The target is a GNAT family N-acetyltransferase.

Target sequence: MMEILQGNNKFYVGNEASPDAEITFQPSGDAIVIDHTYTDPKLRGQGIAKQLVERAVDYAREHNLKIVPLCPYARVVMERDPEMQSLIK

Starting binder sequence: ISPQQDIDARKLARVYLPNFRGDPAAGLRRLQRKHRNARDNGDPAAGFEARTIEVYRRLVAAQ

Structure prediction before any mutation:
């Protein structure tokens, strides 16, 4: 239902400047460093936080990049899924 | 926080240091905003954010 949009070094839901949910990252050589995830409490339980991690993983695959998950949520999600885990640098 | 979270927090602080070299206070403000948001929303990441701030301040002070 909710559309995930691409911004500058991020994926988000809602308004780009004040998103209802987002994942942000920074380029770092052959990887992206995920440094922040956010989900508005009113969106909890809808799986949006996991969907944002999945979108960042898809982005990394598209660009042949690894991921350094320096956000606890992103690390947990990626480590639990063998296909995502293979991208962790 | 867990041992892995401590490792990740130290790494994140080291990523932020060069990214905000010209304005270390801006880096601190971003980390503090992330911490406040996590704390206010009951997010279990609050401890991780606090640790990142602690390490970042030490790195800035050592410059």
């Amino acid at each position: 239902m909710m559309e995930i949009l691409q911004g500058n070094n991020k994926f988000y839901v809602g308004n780009e400047a004040s998103p209802d949910a987002e994942i942000t990252f920074q380029p770092s050589g052959d990887a992206i460093v995920i440094d922040h995830t956010y989900t508005d409490p009113k969106l909890r339980g809808q799986g949006i936080a996991k969907q944002l991690v999945e979108r960042a993983v898809d982005y990394a695959r598209e660009h042949n990049l690894k991921i350094v998950p320096l956000c606890p949520y992103a690390r947990v999600v990626m480590e639990r899924d063998p296909e995502m885990q293979s991208l962790i640098k | 926080i867990s041992p892995q979270q401590d490792i990740d927090a130290r790494k994140l602080a080291r990523v932020y240091l060069p990214n905000f070299r010209g304005d270390p206070a801006a880096g601190l403000r971003r980390l503090q905003r992330k911490h406040r948001n996590a704390r206010d929303n009951g997010d279990p990441a609050a401890g991780f954010e606090a640790r990142t701030i602690e390490v970042y301040r030490r790195l800035v002070a050592a410059q």

All structures and binding outcomes here are computed predictions, not measurements.

## Position 4

What does Q4E do to the starting binder? Predicted affinity is lower, so the start remains the working design. Gln4, in the binder's first helix, rests against target Arg75. Glutamate, despite its complementary charge, finds no lasting contact.

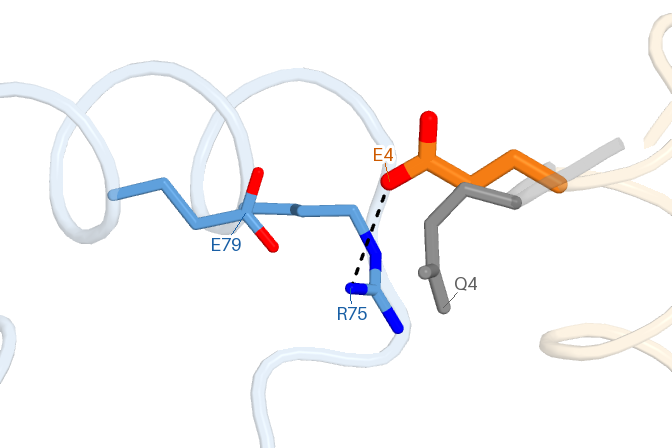
Q4E near target Arg75 and Glu79, with the old side chain gray, the new one orange and target residues blue. In every panel, a dashed line is a polar contact in that particular model; the text counts only contacts that most of the models share.

## Positions 37 and 45

How do N37V and A45Y fare together? The mutant comes out ahead in the prediction and becomes the working design. Neither original residue engages much, whereas Val37 in helix 2 meets target Tyr38, and Tyr45 in helix 3 meets target Pro72 and Tyr73. This nonpolar packing may outweigh losses elsewhere, including the bonds from binder Tyr16 and Arg30 to target Asp35.

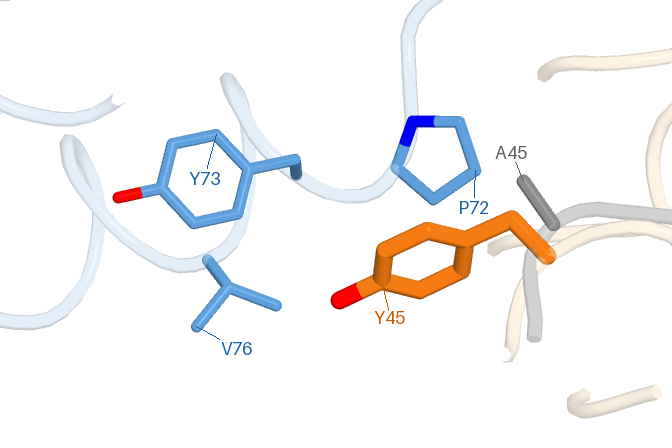
A45Y with target Pro72, Tyr73 and Val76.

## Position 30

What follows from R30N in helix 2? It is predicted to stabilize the complex and is kept. Arg30 has no steady partner by now, and Asn30 only grazes target Gln26 and Asp35. The benefit may be indirect: binder Gln5, Val15 and Tyr16 gain packing against target Pro72, Val33 and Gln26, respectively.

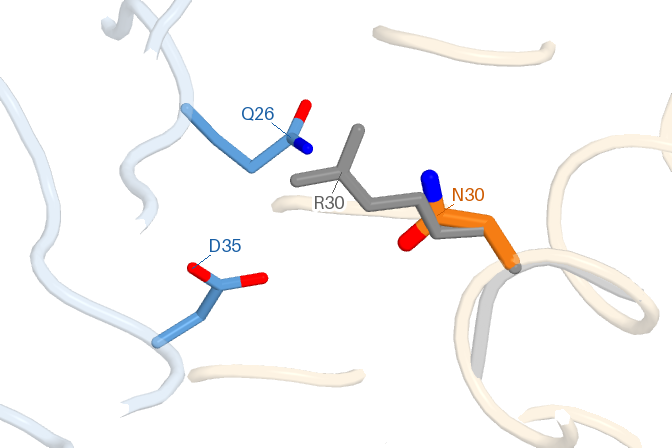
R30N near target Gln26 and Asp35, with the old binder overlaid on the new pose.

## Positions 34, 37 and 48

What about combining K34F, V37D and F48H? The mutant is far inferior by the score and is dropped. The binder shifts, and Phe34 trades lysine's bonds to target Thr24 and Asp35 for packing. Asp37 loses valine's hold on target Tyr38, while His48 leaves the target's Leu70, Cys71 and Pro72, which Phe48 covers.

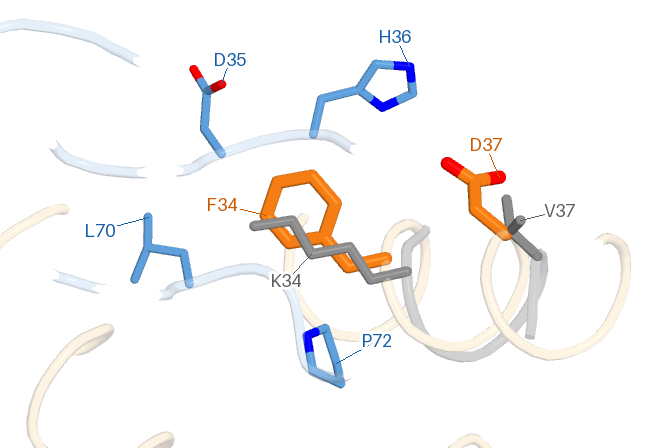
K34F and V37D near target Asp35, His36, Leu70 and Pro72, with the old binder overlaid on the new pose.

## Position 49

How does helix 3 respond to E49Y? Predicted affinity is much lower, so Glu49 stays. Tyrosine keeps the hydrogen bond to target His36 and adds one to the Asp35 backbone, but binder Lys34 and Asn41 lose theirs to target Thr24 and Tyr38. Accommodating the ring may disturb helix 2.

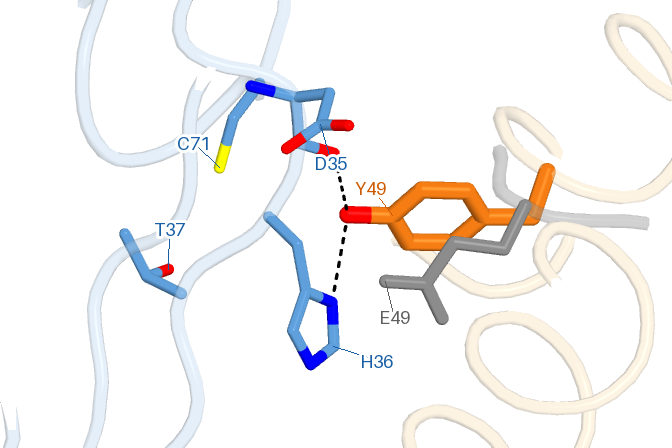
E49Y with target Asp35, His36, Thr37 and Cys71.

## Positions 4, 48 and 49

Where do Q4I, F48Y and E49D lead? By the model, this mutant is far less likely to bind, and it is set aside. The original residues contact target Arg75, the Leu70 to Pro72 patch, and His36. No reliable arrangement emerges for their replacements, so contacts cannot explain the drop.

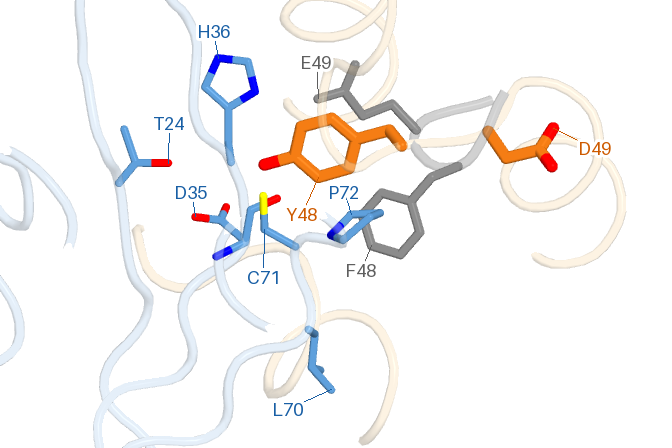
F48Y and E49D placed on the earlier pose, near target His36, Leu70, Cys71 and Pro72.

## Positions 33 and 34

What happens with R33K and K34F? The pair falls far behind in the prediction and is discarded. Binder Arg33 and Lys34 form salt bridges with target Glu22 and Asp35. Disturbing both may be costly, though the model cannot place the mutant with confidence.

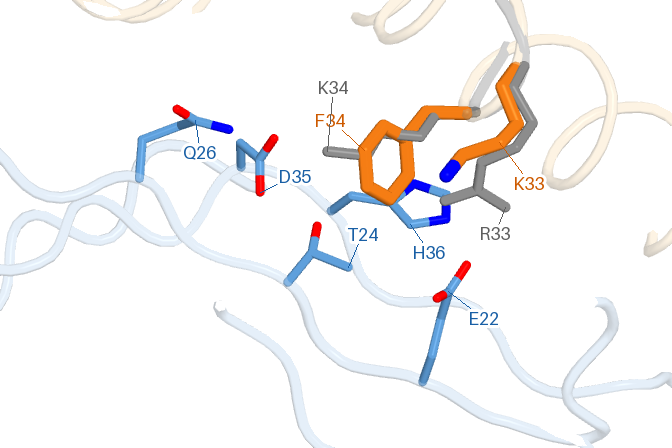
R33K and K34F placed on the earlier pose, near target Glu22, Thr24, Asp35 and His36.

## Positions 16 and 34

And if Y16F accompanies K34F? These changes are predicted to destabilize the complex greatly, and neither is kept. Binder Tyr16 and Lys34 both bond to target Asp35, which phenylalanine side chains cannot do. The mutant's placement is uncertain, but that carboxylate plausibly lacks partners.

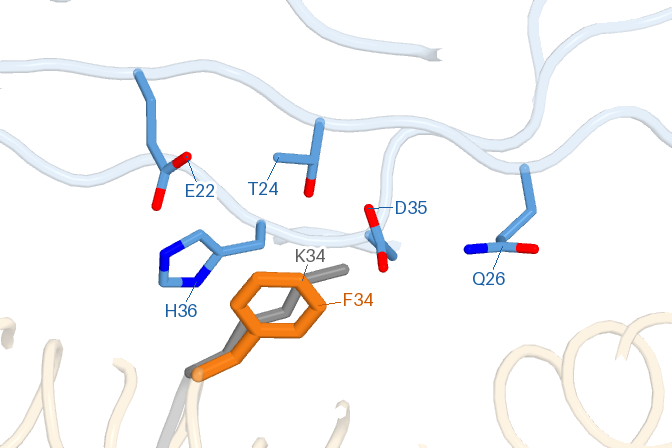
K34F placed on the earlier pose, near target Thr24, Asp35 and His36.

## Position 48

What does F48H do alone? Predicted affinity is far lower, and Phe48 remains. Histidine still touches target Pro72 and hydrogen-bonds to the Leu70 backbone, but gives up phenylalanine's packing on Leu70 and Cys71. This patch seems to value nonpolar cover over a hydrogen bond.

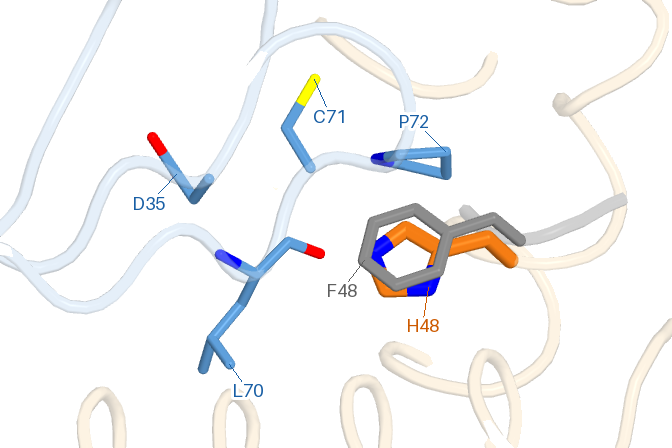
F48H with target Asp35, Leu70, Cys71 and Pro72.

## Positions 30, 34 and 45

How does K34F fare with the reversions N30R and Y45A? The mutant is superior by the score and becomes the working design. Unlike Asn30, Arg30 bonds to target Thr24 and Asp35, taking over from Lys34, while Phe34 lies against target Asp35 and His36. Binder Phe20 also reaches target Gln26, although Tyr45's packing and Asn41's contact with target Tyr38 disappear. The handover may explain why Phe34 is tolerated here, but no single change can be credited.

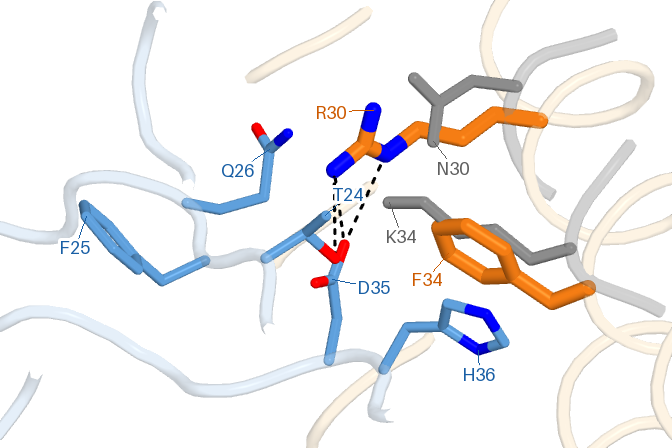
K34F and N30R with target Thr24, Gln26, Asp35 and His36.

## Position 48 again

What is the effect of F48S? The mutant comes out far behind in the prediction and is dropped. Small, polar serine loses the ring's contacts with target Leu70, Cys71 and Pro72. Binder Gln4 and Gln5 also disengage, suggesting that Phe48 helps seat helix 1.

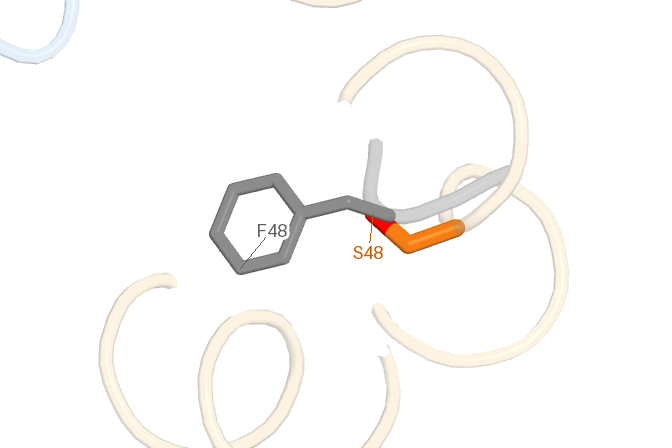
F48S with the old binder overlaid on the new pose and no target residue near enough to draw.

## Position 30 again

What does R30N do with Phe34 present? Predicted affinity is about the same, so Arg30 stays. Asparagine gives up the bonds to target Thr24 and Asp35 and merely brushes Gln26 and Asp35. Those bonds therefore look dispensable, which weakens the idea that Phe34 depends on a handover to arginine.

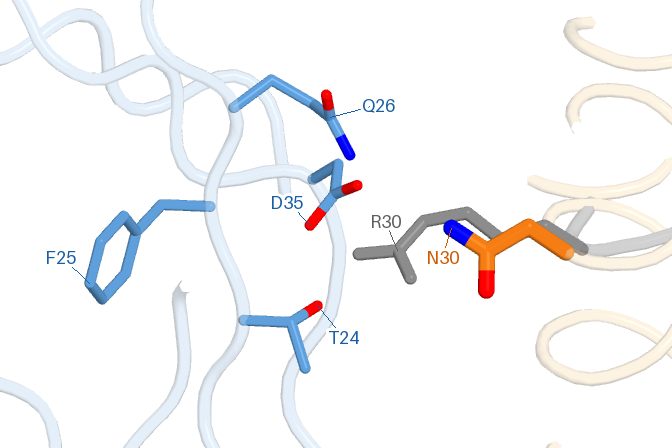
R30N with target Thr24, Phe25, Gln26 and Asp35.

## Position 8

How does D8S in helix 1 compare? It comes out roughly level in the prediction, and Asp8 is retained. Serine preserves the packing against target Leu70 but loses the salt bridge to Arg75, and binder Arg30 releases target Thr24. Neither bond appears to contribute much.

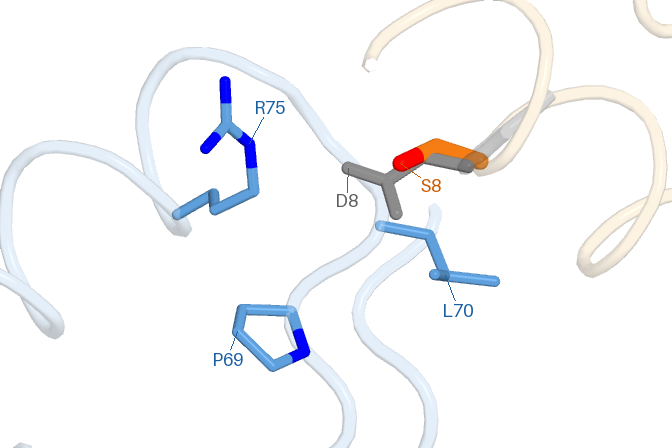
D8S with target Pro69, Leu70 and Arg75.

## Positions 12, 30 and 49

What comes of L12R, R30G and E49L? The mutant is much less likely to bind, by the model, and is rejected. Its pose is unresolved. Arginine would put a long, charged chain where Leu12 fits against target Asp35 and Leu70, while the other changes remove bonding partners for target Thr24, Asp35 and His36.

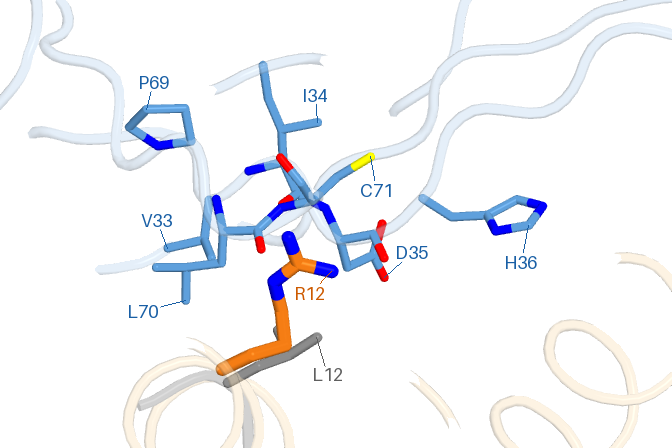
L12R placed on the earlier pose, near target Val33, Asp35 and Leu70.

## Positions 8, 19 and 37

How do D8E, N19D and V37L perform? They are predicted to destabilize the complex severely and are not adopted. The binder docks differently: Glu8 moves from target Leu70 and Arg75 to Pro72 and Tyr73, Asp19 loses asparagine's hydrogen bonds to target Gln26 and Pro27, and Leu37 leaves target Tyr38. Modest changes can together rearrange a modelled interface.

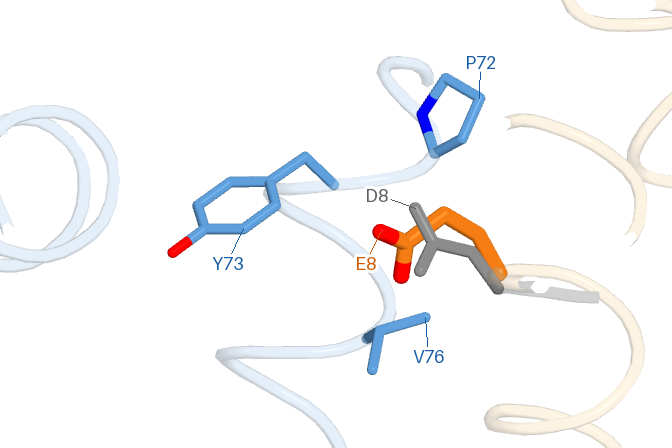
D8E near target Pro72, Tyr73 and Val76, with the old binder overlaid on the new pose.

## Position 5

What does Q5K bring? The mutant is about equal by the score, so Gln5 stays. Both side chains lean on target Pro72, probably through their methylene groups, which would leave the charge at the tip unimportant.

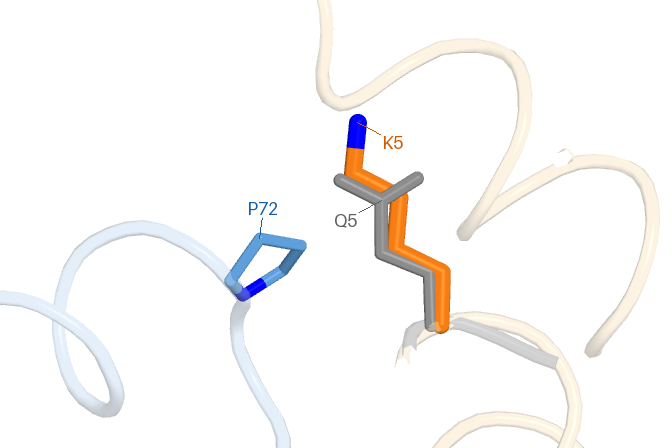
Q5K with target Pro72.

## Positions 4, 16 and 49

What results from Q4K, Y16T and E49N? Predicted affinity is much lower, and the working design stands. In a different pose, Lys4 loses target Arg75, Thr16 skims target Glu79 instead of holding Gln26 and Asp35, and Asn49 bonds to target Arg75 instead of His36. Their separate effects are unknown.

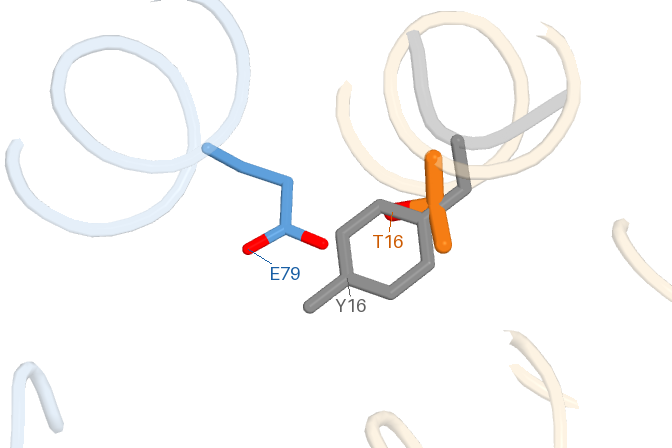
Y16T near target Glu79, with the old binder overlaid on the new pose.

## What the predictions favor

The best design is the mutant made by N30R, K34F and Y45A. It differs from the start only by K34F and N37V, yet is far superior by the score, with a confidently modelled interface.

Final sequence: ISPQQDIDARKLARVYLPNFRGDPAAGLRRLQRFHRVARDNGDPAAGFEARTIEVYRRLVAAQ

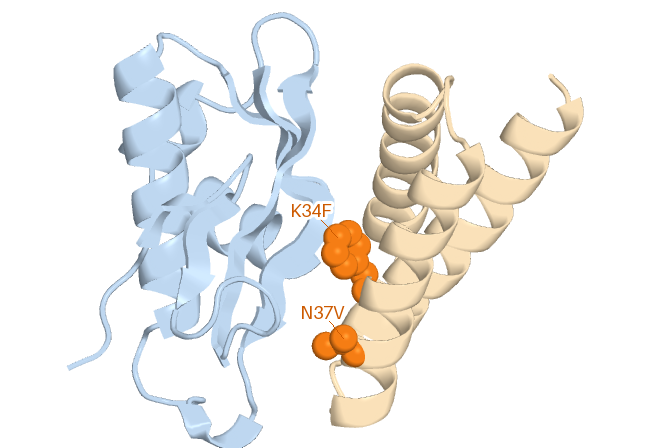
The final complex, with the target pale blue, the binder pale orange and side chains that differ from the start as orange spheres.

The predictions most clearly favor a nonpolar ring at binder position 48, covering target Leu70, Cys71 and Pro72. The best design adds Val37 against target Tyr38 and Phe34 against target Asp35 and His36, though neither is tested alone and Phe34 comes out ahead in only one combination. At binder position 49, glutamate is preferred to tyrosine as the partner of target His36.

Combined changes suggest, less firmly, keeping helix 1's nonpolar Leu12 against target Leu70, and its hydrogen-bonding Tyr16 and Asn19 against target Asp35 and Gln26. There is more freedom at binder positions 5, 8 and 30, which accept lysine, serine and asparagine, respectively. The predictions disfavor histidine or serine at binder position 48, tyrosine at 49, glutamate at 4, and combinations that strip target Asp35 of its polar partners.